The target was a cupin domain-containing protein from Actinomycetes.

Target sequence: MYSDKAYEKVVNFYELEQEEARPGVKRSAYATDEAMLVMNVLERGMQLRPHVHEDFDQLAVVTQGEADYYIEDTPHRMTAGSVLLVPAGKYHHIEPISDEVHNLDLFFPPREDYAHLLDYMKGL

Starting nanobody, numbered sequentially along the chain: QVQLVESGGGLVQAGGSLRLSCAASGSSISRLYVGWYRQAPGKQRELVAAIITKRRIEYADSVKGRFTLSRDNAKNTVYLQMNSLKPEDTAVYYCNVDDGKEYWGQGTQVTVSS

Co-folded model of the target and the binder:
Amino acid sequence: MYSDKAYEKVVNFYELEQEEARPGVKRSAYATDEAMLVMNVLERGMQLRPHVHEDFDQLAVVTQGEADYYIEDTPHRMTAGSVLLVPAGKYHHIEPISDEVHNLDLFFPPREDYAHLLDYMKGL
Amino acid sequence: QVQLVESGGGLVQAGGSLRLSCAASGSSISRLYVGWYRQAPGKQRELVAAIITKRRIEYADSVKGRFTLSRDNAKNTVYLQMNSLKPEDTAVYYCNVDDGKEYWGQGTQVTVSS
């Protein structure tokens, strides 16, 4: 489905229209049939929204900036190049320390609740 | 599946108080990070108060010192105590939880008259 149109097409997250998911959080996505990448562009002072995934672990990557990634009450400092494996069943959220943080999340399989972020891929 | 039911809204004069309740079923609130949001006519839904970690609650600047979020685990209910109410607090108030899926209540109307 998405993969059929995406082969050999370069997509740049920063050229995509971004959804403002909540104050200070802008989001775009890219997916294949098997995986989803979600790029979050985060401002310091953004609205925090902890959440939990009962059924899967999450890979969180910081590609730019500096942040504390909270797993429940425990902060984990992340900078550009940092990767954190977030366990299923624990609440988590990210708090930017620098003015702007780019957080790339990887999901297996793609999240259904983010499917609307993939509509641009129909036109690739 | 979590179900959320808000109650406690109503009409109150400025300076008054109301306590909103968010009763949960389908999961224990002791494990849930519950947030309160509000939406006034013609405006976007905004955060009012939310549990951020087990030990932290974040309040919108406009309500700090006036509103207090608390839990009653025995009743599986989260409260929002709203004191010193202002006409600007008029909105539909929603509780929300993310337990792997995002759940919202139906909302409860708060109207603050001057």
């Amino acid at each position: 489905m998405y993969s059929d149109k995406a082969y050999e097409k370069v997509v740049n997250f920063y050229e995509l229209e971004q959804e403002e998911a909540r104050p200070g959080v802008k989001r775009s996505a890219y997916a294949t049939d098997e995986a989803m990448l979600v790029m979050n562009v985060l401002e310091r002072g953004m609205q925090l929204r902890p959440h939990v995934h009962e059924d899967f672990d999450q890979l969180a990557v910081v590609t730019q900036g500096e942040a504390d990634y909270y797993i429940e009450d425990t902060p984990h400092r992340m900078t550009a190049g940092s990767v954190l494996l977030v366990p299923a069943g624990k609440y988590h959220h990210i708090e930017p320390i620098s003015d702007e943080v780019h957080n790339l999340d990887l999901f297996f399989p793609p999240r259904e609740d983010y499917a609307h972020l993939l509509d641009y891929m129909k036109g690739l | 599946q979590v179900q959320l039911v808000e109650s406690g809204g109503g009409l109150v004069q400025a300076g008054g108080s109301l306590r909103l309740s968010c009763a949960a079923s389908g999961s224990s609130i002791s494990r849930l990070y519950v947030g309160w949001y509000r939406q006034a006519p013609g405006k976007q839904r905004e955060l009012v108060a939310a549990i951020i970690t087990k030990r932290r609650i974040e309040y919108a600047d406009s309500v700090k010192g006036r509103f207090t979020l608390s839990r009653d685990n025995a009743k599986n209910t989260v409260y929002l105590q709203m004191n010193s109410l202002k006409p600007e607090d008029t909105a539909v108030y929603y509780c929300n939880v993310d337990d792997g899926k995002e759940y919202w209540g139906q909302g409860t109307q708060v109207t603050v008259s001057s």

All the structures and changes in binding described here were predicted by a computational model, and none was measured.

The first mutant was R55F, in the binder's CDR2, where the arginine lay against the target's D73 and formed a salt bridge with it. Predicted binding was about the same, so the starting design remained the parent, the best design so far and the basis for the next edit.

The phenylalanine still rested on D73, without the charge pairing. Elsewhere, the binder's K54 lost its salt bridge to the target's E72, while the binder's T53 gained packing on the target's Y70 and its D98 made a backbone hydrogen bond with the target's V52. The gains may have offset the losses.

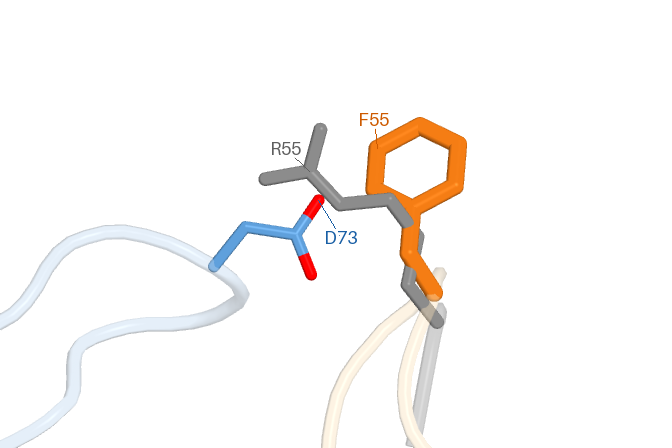
R55F beside the target's D73, with the old side chain in gray, the new one in orange and target residues in blue. Here and below, any dashes link polar atoms that lie close in one sampled model; a bond that most other predictions lack is treated as absent in the text.

Y33D changed a CDR1 tyrosine that packed against the target's P50 and Y91 and shared a backbone hydrogen bond with Y91. The modelled interaction got weaker, and the edit was dropped.

The model could not place this mutant reliably, so its contacts were unknown. Proline and aromatic rings pack well against a broad, flat side chain, and a short, charged aspartate was probably a poor substitute.

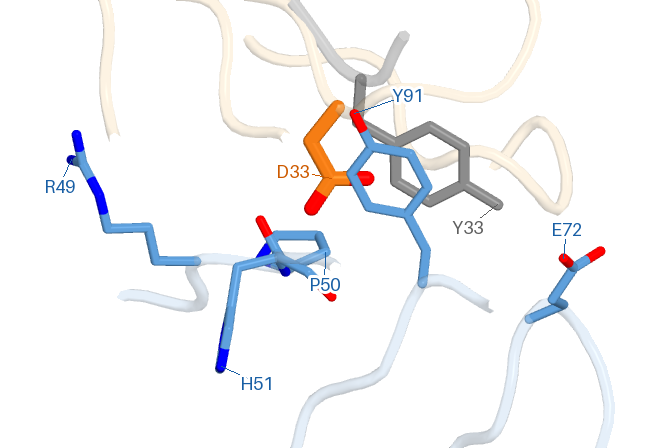
Y33D laid onto the parent's pose, with the target's R49, P50, H51, E72 and Y91.

Next door in CDR1, L32F replaced a leucine that only grazed the target's Y91. The mutant was expected to bind about as well as the parent and was not kept.

The phenylalanine made the same marginal contact. Aromatic rings can stack, but this position seemed too peripheral for the new ring to make use of Y91.

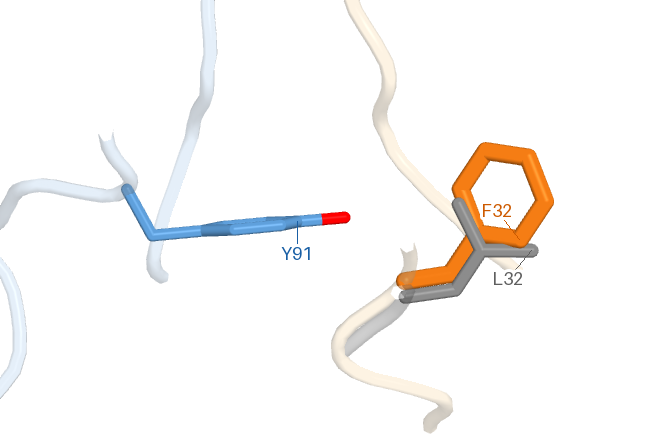
L32F near the target's Y91.

In CDR3, G100M put a side chain on a glycine whose backbone was hydrogen-bonded to the backbone of the target's V52. By the model, this mutant was less likely to bind, and the glycine stayed.

No dependable pose emerged. Glycine allows close approaches and backbone angles that other residues find difficult, and the loop may have needed that freedom.

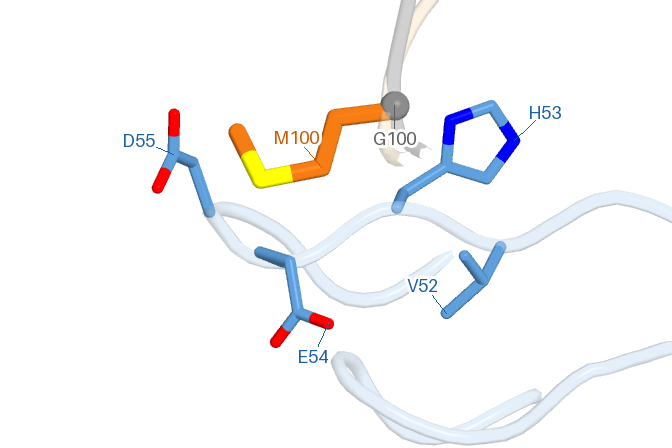
G100M overlaid on the parent's pose, near the target's V52, H53, E54 and D55.

L32M returned to the CDR1 leucine at the fringe of the target's Y91. Predicted binding was stronger, and this mutant became the parent.

The methionine hardly touched Y91 either, but the surrounding interface shifted. The binder's Y33 and D98 both gained packing against the target's R49, while its Y37 lost a hydrogen bond to that arginine. In CDR2, K54 lost its salt bridge to the target's E72, and R55 stopped packing on the target's D73. A flexible methionine may have let CDR1 settle differently, though its own contacts did not explain the gain.

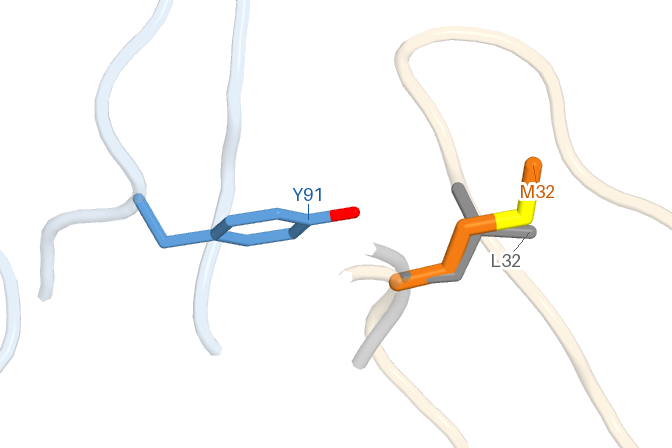
L32M near the target's Y91.

Y33W enlarged the CDR1 ring, which now lay against the target's R49 and P50 and kept its backbone hydrogen bond with the target's Y91. The modelled interaction became much weaker, so the edit was discarded.

The mutant's position on the target was uncertain. Since aspartate had also fared poorly, the site seemed to need a particular fit, and tryptophan's double ring may have been too wide.

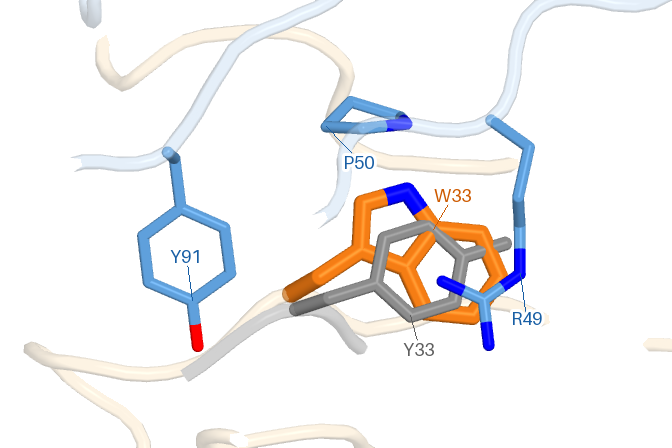
Y33W with the target's R49, P50 and Y91.

K54R exchanged one positive residue for another in CDR2, where the lysine had a backbone hydrogen bond with the target's D73. This mutant was expected to be a weaker binder, and the lysine was retained.

There was no trustworthy pose to inspect. The charge still suited the target's acidic E72 and D73, so the broader tip of arginine may have been the difficulty, but the parent's contact offered no clear explanation.

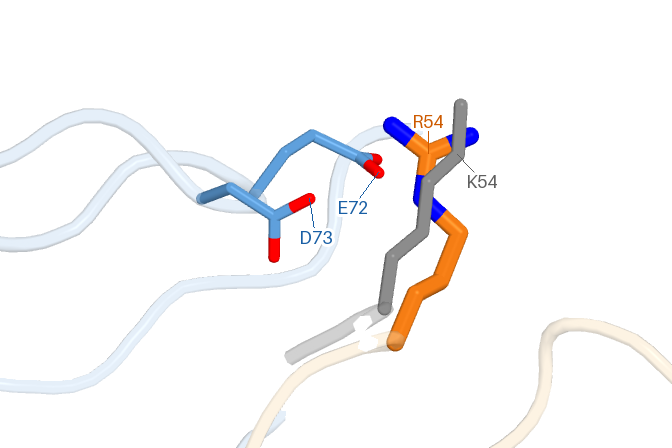
K54R beside the target's E72 and D73.

T53Y altered the neighboring CDR2 threonine, which packed against the target's D73 and hydrogen-bonded to it. Predicted binding was far weaker, and the parent stood.

The model failed to settle on a binding arrangement. Tyrosine also carries a hydroxyl, but at the end of a long, rigid side chain that probably could not fit where the compact threonine had sat.

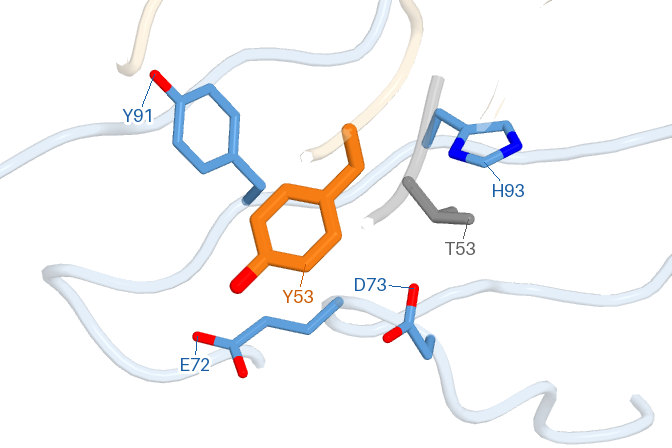
T53Y among the target's E72, D73, Y91 and H93.

G100Y revisited the CDR3 glycine, which in this parent only brushed the target's V52. The model rated the mutant much less likely to bind, and it was set aside.

As with methionine, no reliable complex was predicted. Both results suggested a shortage of room or a loop shape that depended on glycine, even when the glycine itself made little contact.

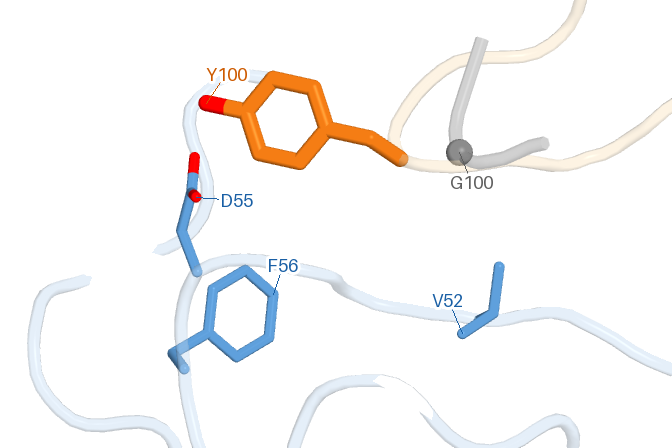
G100Y near the target's V52, D55 and F56.

Y33A trimmed the CDR1 tyrosine to a methyl group, removing the ring that rested on the target's R49 and P50 beside the backbone hydrogen bond to Y91. The result was a much weaker modelled interaction, and the tyrosine stayed.

This mutant had no well-defined pose. Alanine can still form backbone hydrogen bonds, so the missing ring and its packing were the likelier cause.

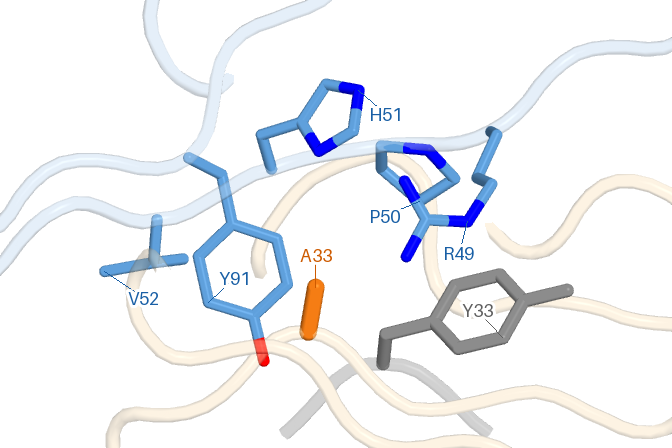
Y33A with the target's R49, P50, H51, V52 and Y91.

N96R changed a CDR3 asparagine that was just within reach of the target's R49. The mutant was expected to be a far weaker binder and was not carried forward.

Its contacts could not be predicted with confidence. The edit put a long, positive side chain near a target arginine, so repulsion and crowding were both plausible. It could also have competed with R49 for the binder's acidic D98 and E102.

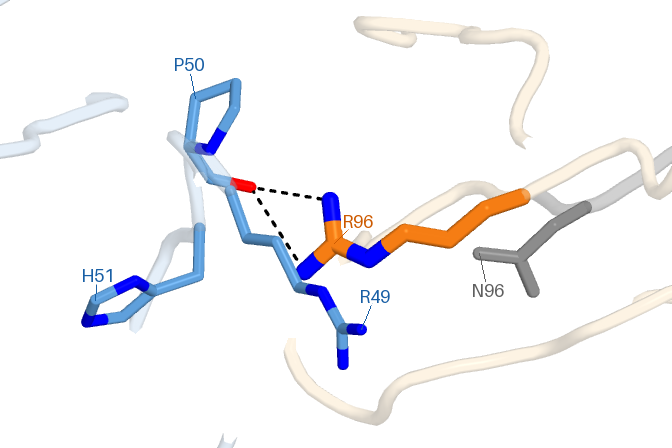
N96R near the target's R49, P50 and H51.

Back in CDR2, R56M replaced an arginine that formed a salt bridge with E95, on one of the target's strands. Predicted binding weakened sharply, leaving the parent unchanged.

The model found no convincing placement. Methionine keeps much of arginine's length but has no charge, so the lost pairing with E95 was the likely cost. Unlike the binder's R55, this arginine appeared hard to spare, although the two were tested with different replacements.

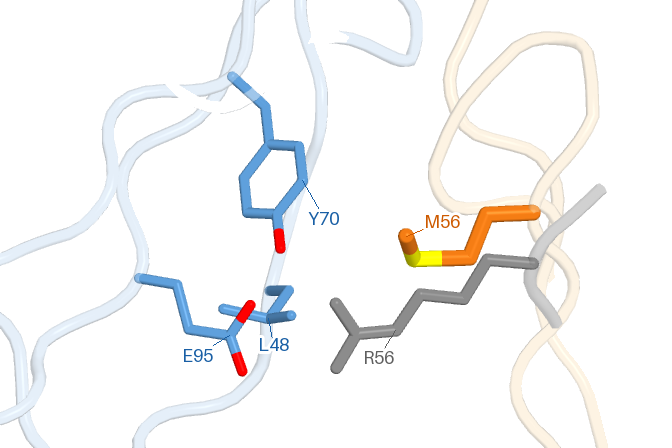
R56M with the target's L48, Y70 and E95.

D99E lengthened a CDR3 aspartate that lightly touched the target's V52, E54 and Y91. The modelled interaction was essentially unchanged, and the edit was not adopted.

The glutamate reached far enough to pack on V52 and Y91 and to hydrogen-bond with Y91. The binder also gained contacts from Y37, T53 and K54 to the target's R49, Y70 and E72, respectively. However, the binder's Y33 and D98 lost their packing on R49, and its E58 came off the target's L48. A closer fit at one position seemed to have been paid for elsewhere.

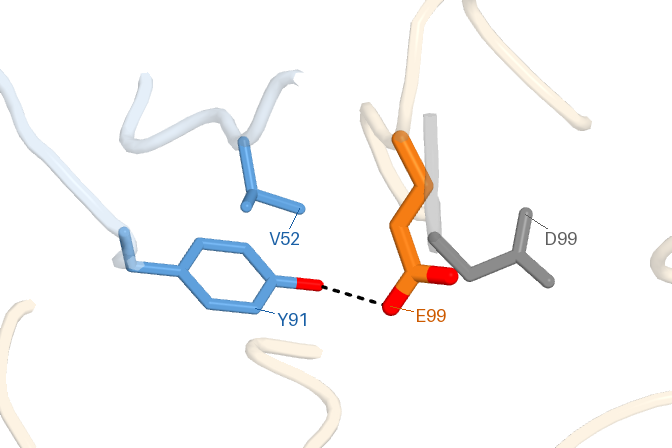
D99E against the target's V52 and Y91.

I52L swapped a CDR2 isoleucine, nestled against the target's L48, P50 and H93, for its isomer. By the model, binding became far less likely, so the isoleucine was kept.

The prediction gave no firm pose. Leucine is just as large and similarly hydrophobic, but branches one carbon farther from the backbone. That pointed to shape as the requirement at this patch.

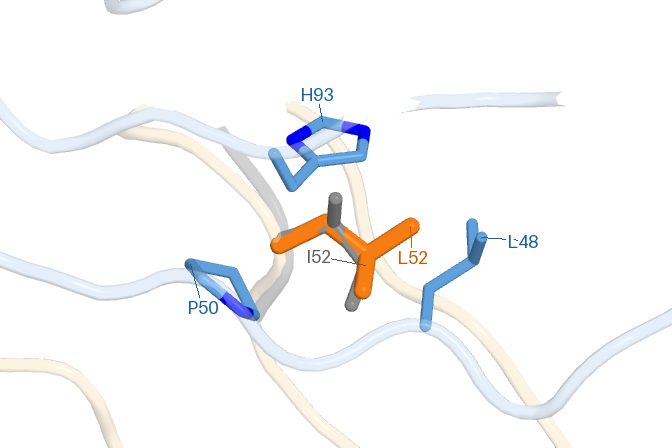
I52L superimposed on the parent's pose, with the target's L48, P50 and H93.

T53N was another edit to the CDR2 threonine that packed on and hydrogen-bonded to the target's D73. This mutant was expected to be a stronger binder, and it became the parent, carrying L32M+T53N.

The asparagine still packed against D73 but lost the hydrogen bond, so the contacts did not account for the improvement. Together with the tyrosine result, this suggested that a compact polar residue suited the position and that the hydrogen bond was dispensable.

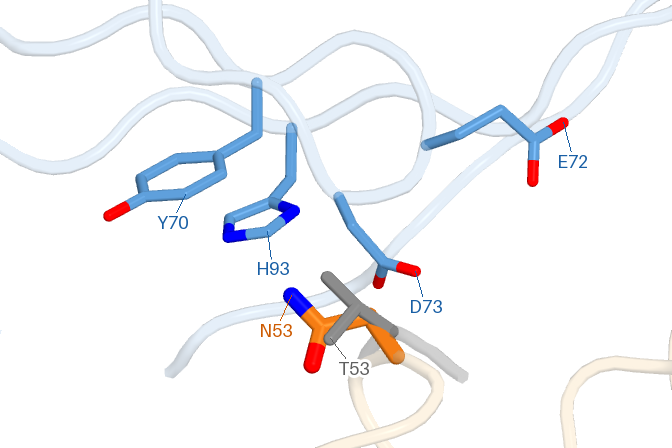
T53N among the target's Y70, E72, D73 and H93.

E58D shortened a CDR2 glutamate that lay against the target's L48. The modelled interaction got stronger, and L32M+T53N+E58D took over as the parent.

The aspartate made only slight contact with L48, and the binder's R56 now packed there, while its N53 stopped packing on the target's D73. Drawing a negative charge back from a hydrophobic leucine may have helped, as may leaving room for the hydrocarbon stem of the arginine.

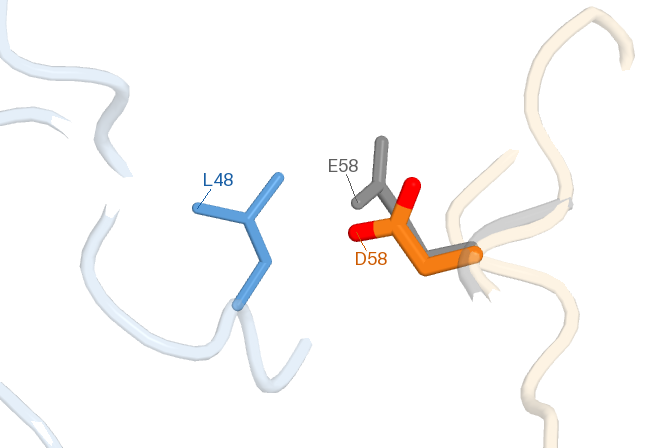
E58D beside the target's L48.

Y33S put a small polar residue in place of the CDR1 tyrosine, which in this parent packed against the target's R49 and P50. Predicted binding was much weaker, and the edit was rejected.

The model could not locate the mutant on the target with any certainty. Serine kept a hydroxyl but, like alanine and aspartate, lacked the ring that probably supplied the packing.

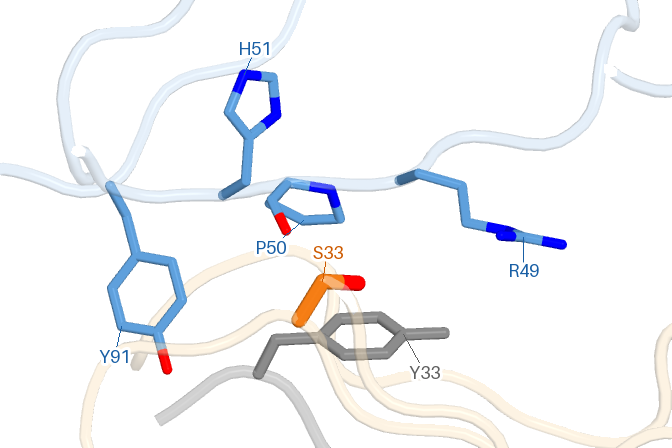
Y33S with the target's R49, P50, H51 and Y91.

Y33H offered a different ring to the same target residues, R49 and P50. This mutant was expected to bind far more weakly, and the parent was retained.

Its pose was also unresolved. Histidine is smaller and more polar than tyrosine, and tryptophan is larger, so aromatic character alone did not seem sufficient. The site apparently favored tyrosine's size and shape.

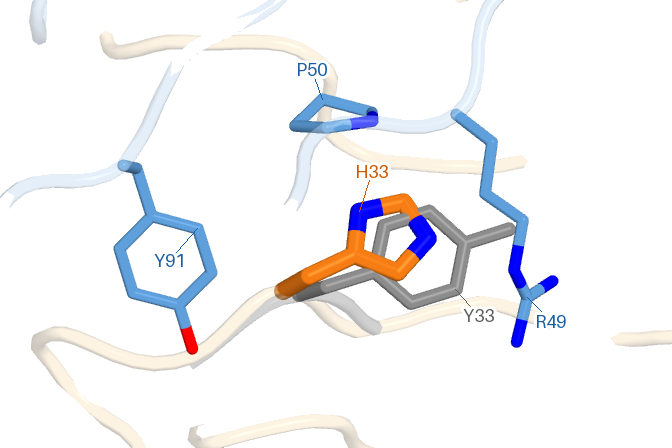
Y33H with the target's R49, P50 and Y91.

The best design overall was L32M+T53N+E58D. Its predicted binding was far stronger than the starting nanobody's, although the modelled interface was only moderately confident.

Final sequence: QVQLVESGGGLVQAGGSLRLSCAASGSSISRMYVGWYRQAPGKQRELVAAIINKRRIDYADSVKGRFTLSRDNAKNTVYLQMNSLKPEDTAVYYCNVDDGKEYWGQGTQVTVSS

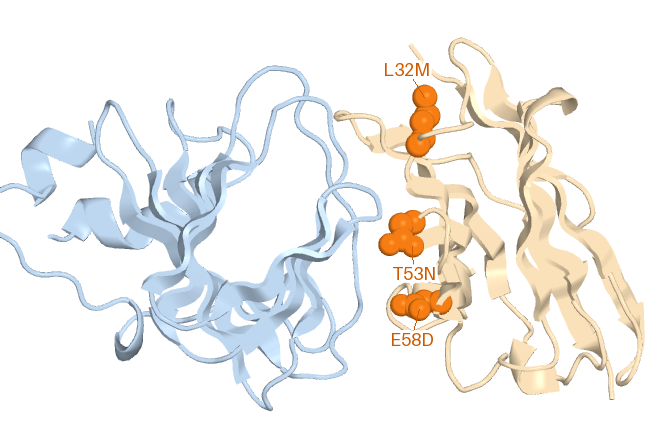
The final complex, with the target in pale blue, the binder in pale orange and the side chains that differ from the start as orange spheres.

The predictions favored a binder closely fitted to the target's loop around L48, R49 and P50. That meant tyrosine at binder position 33, against R49 and P50, and isoleucine at 52, against L48, P50 and H93. Every replacement tried at those positions weakened predicted binding, even the conservative ones. The binder's framework L47 added packing on the target's Q47.

Around that core, the model favored complementary charges. The binder's acidic D98 and E102 formed salt bridges with the target's R49, and D98 also shared a backbone hydrogen bond with the target's Y91. The binder's basic R31, K54 and R56 paired with the target's E72, D73 and E95, respectively. Edits supported keeping lysine at 54 and arginine at 56, while the roles of R31, D98 and E102 rested on the modelled structure alone.

The predicted gains came from modest edits at positions that ended up with little direct contact: methionine at binder position 32, asparagine at 53 and aspartate at 58. The changes to avoid, by the model, were reshaping the binder's Y33 or I52, adding a large side chain at 53 or in place of G100, removing the positive charge at 56, and placing an arginine at 96, near the target's R49.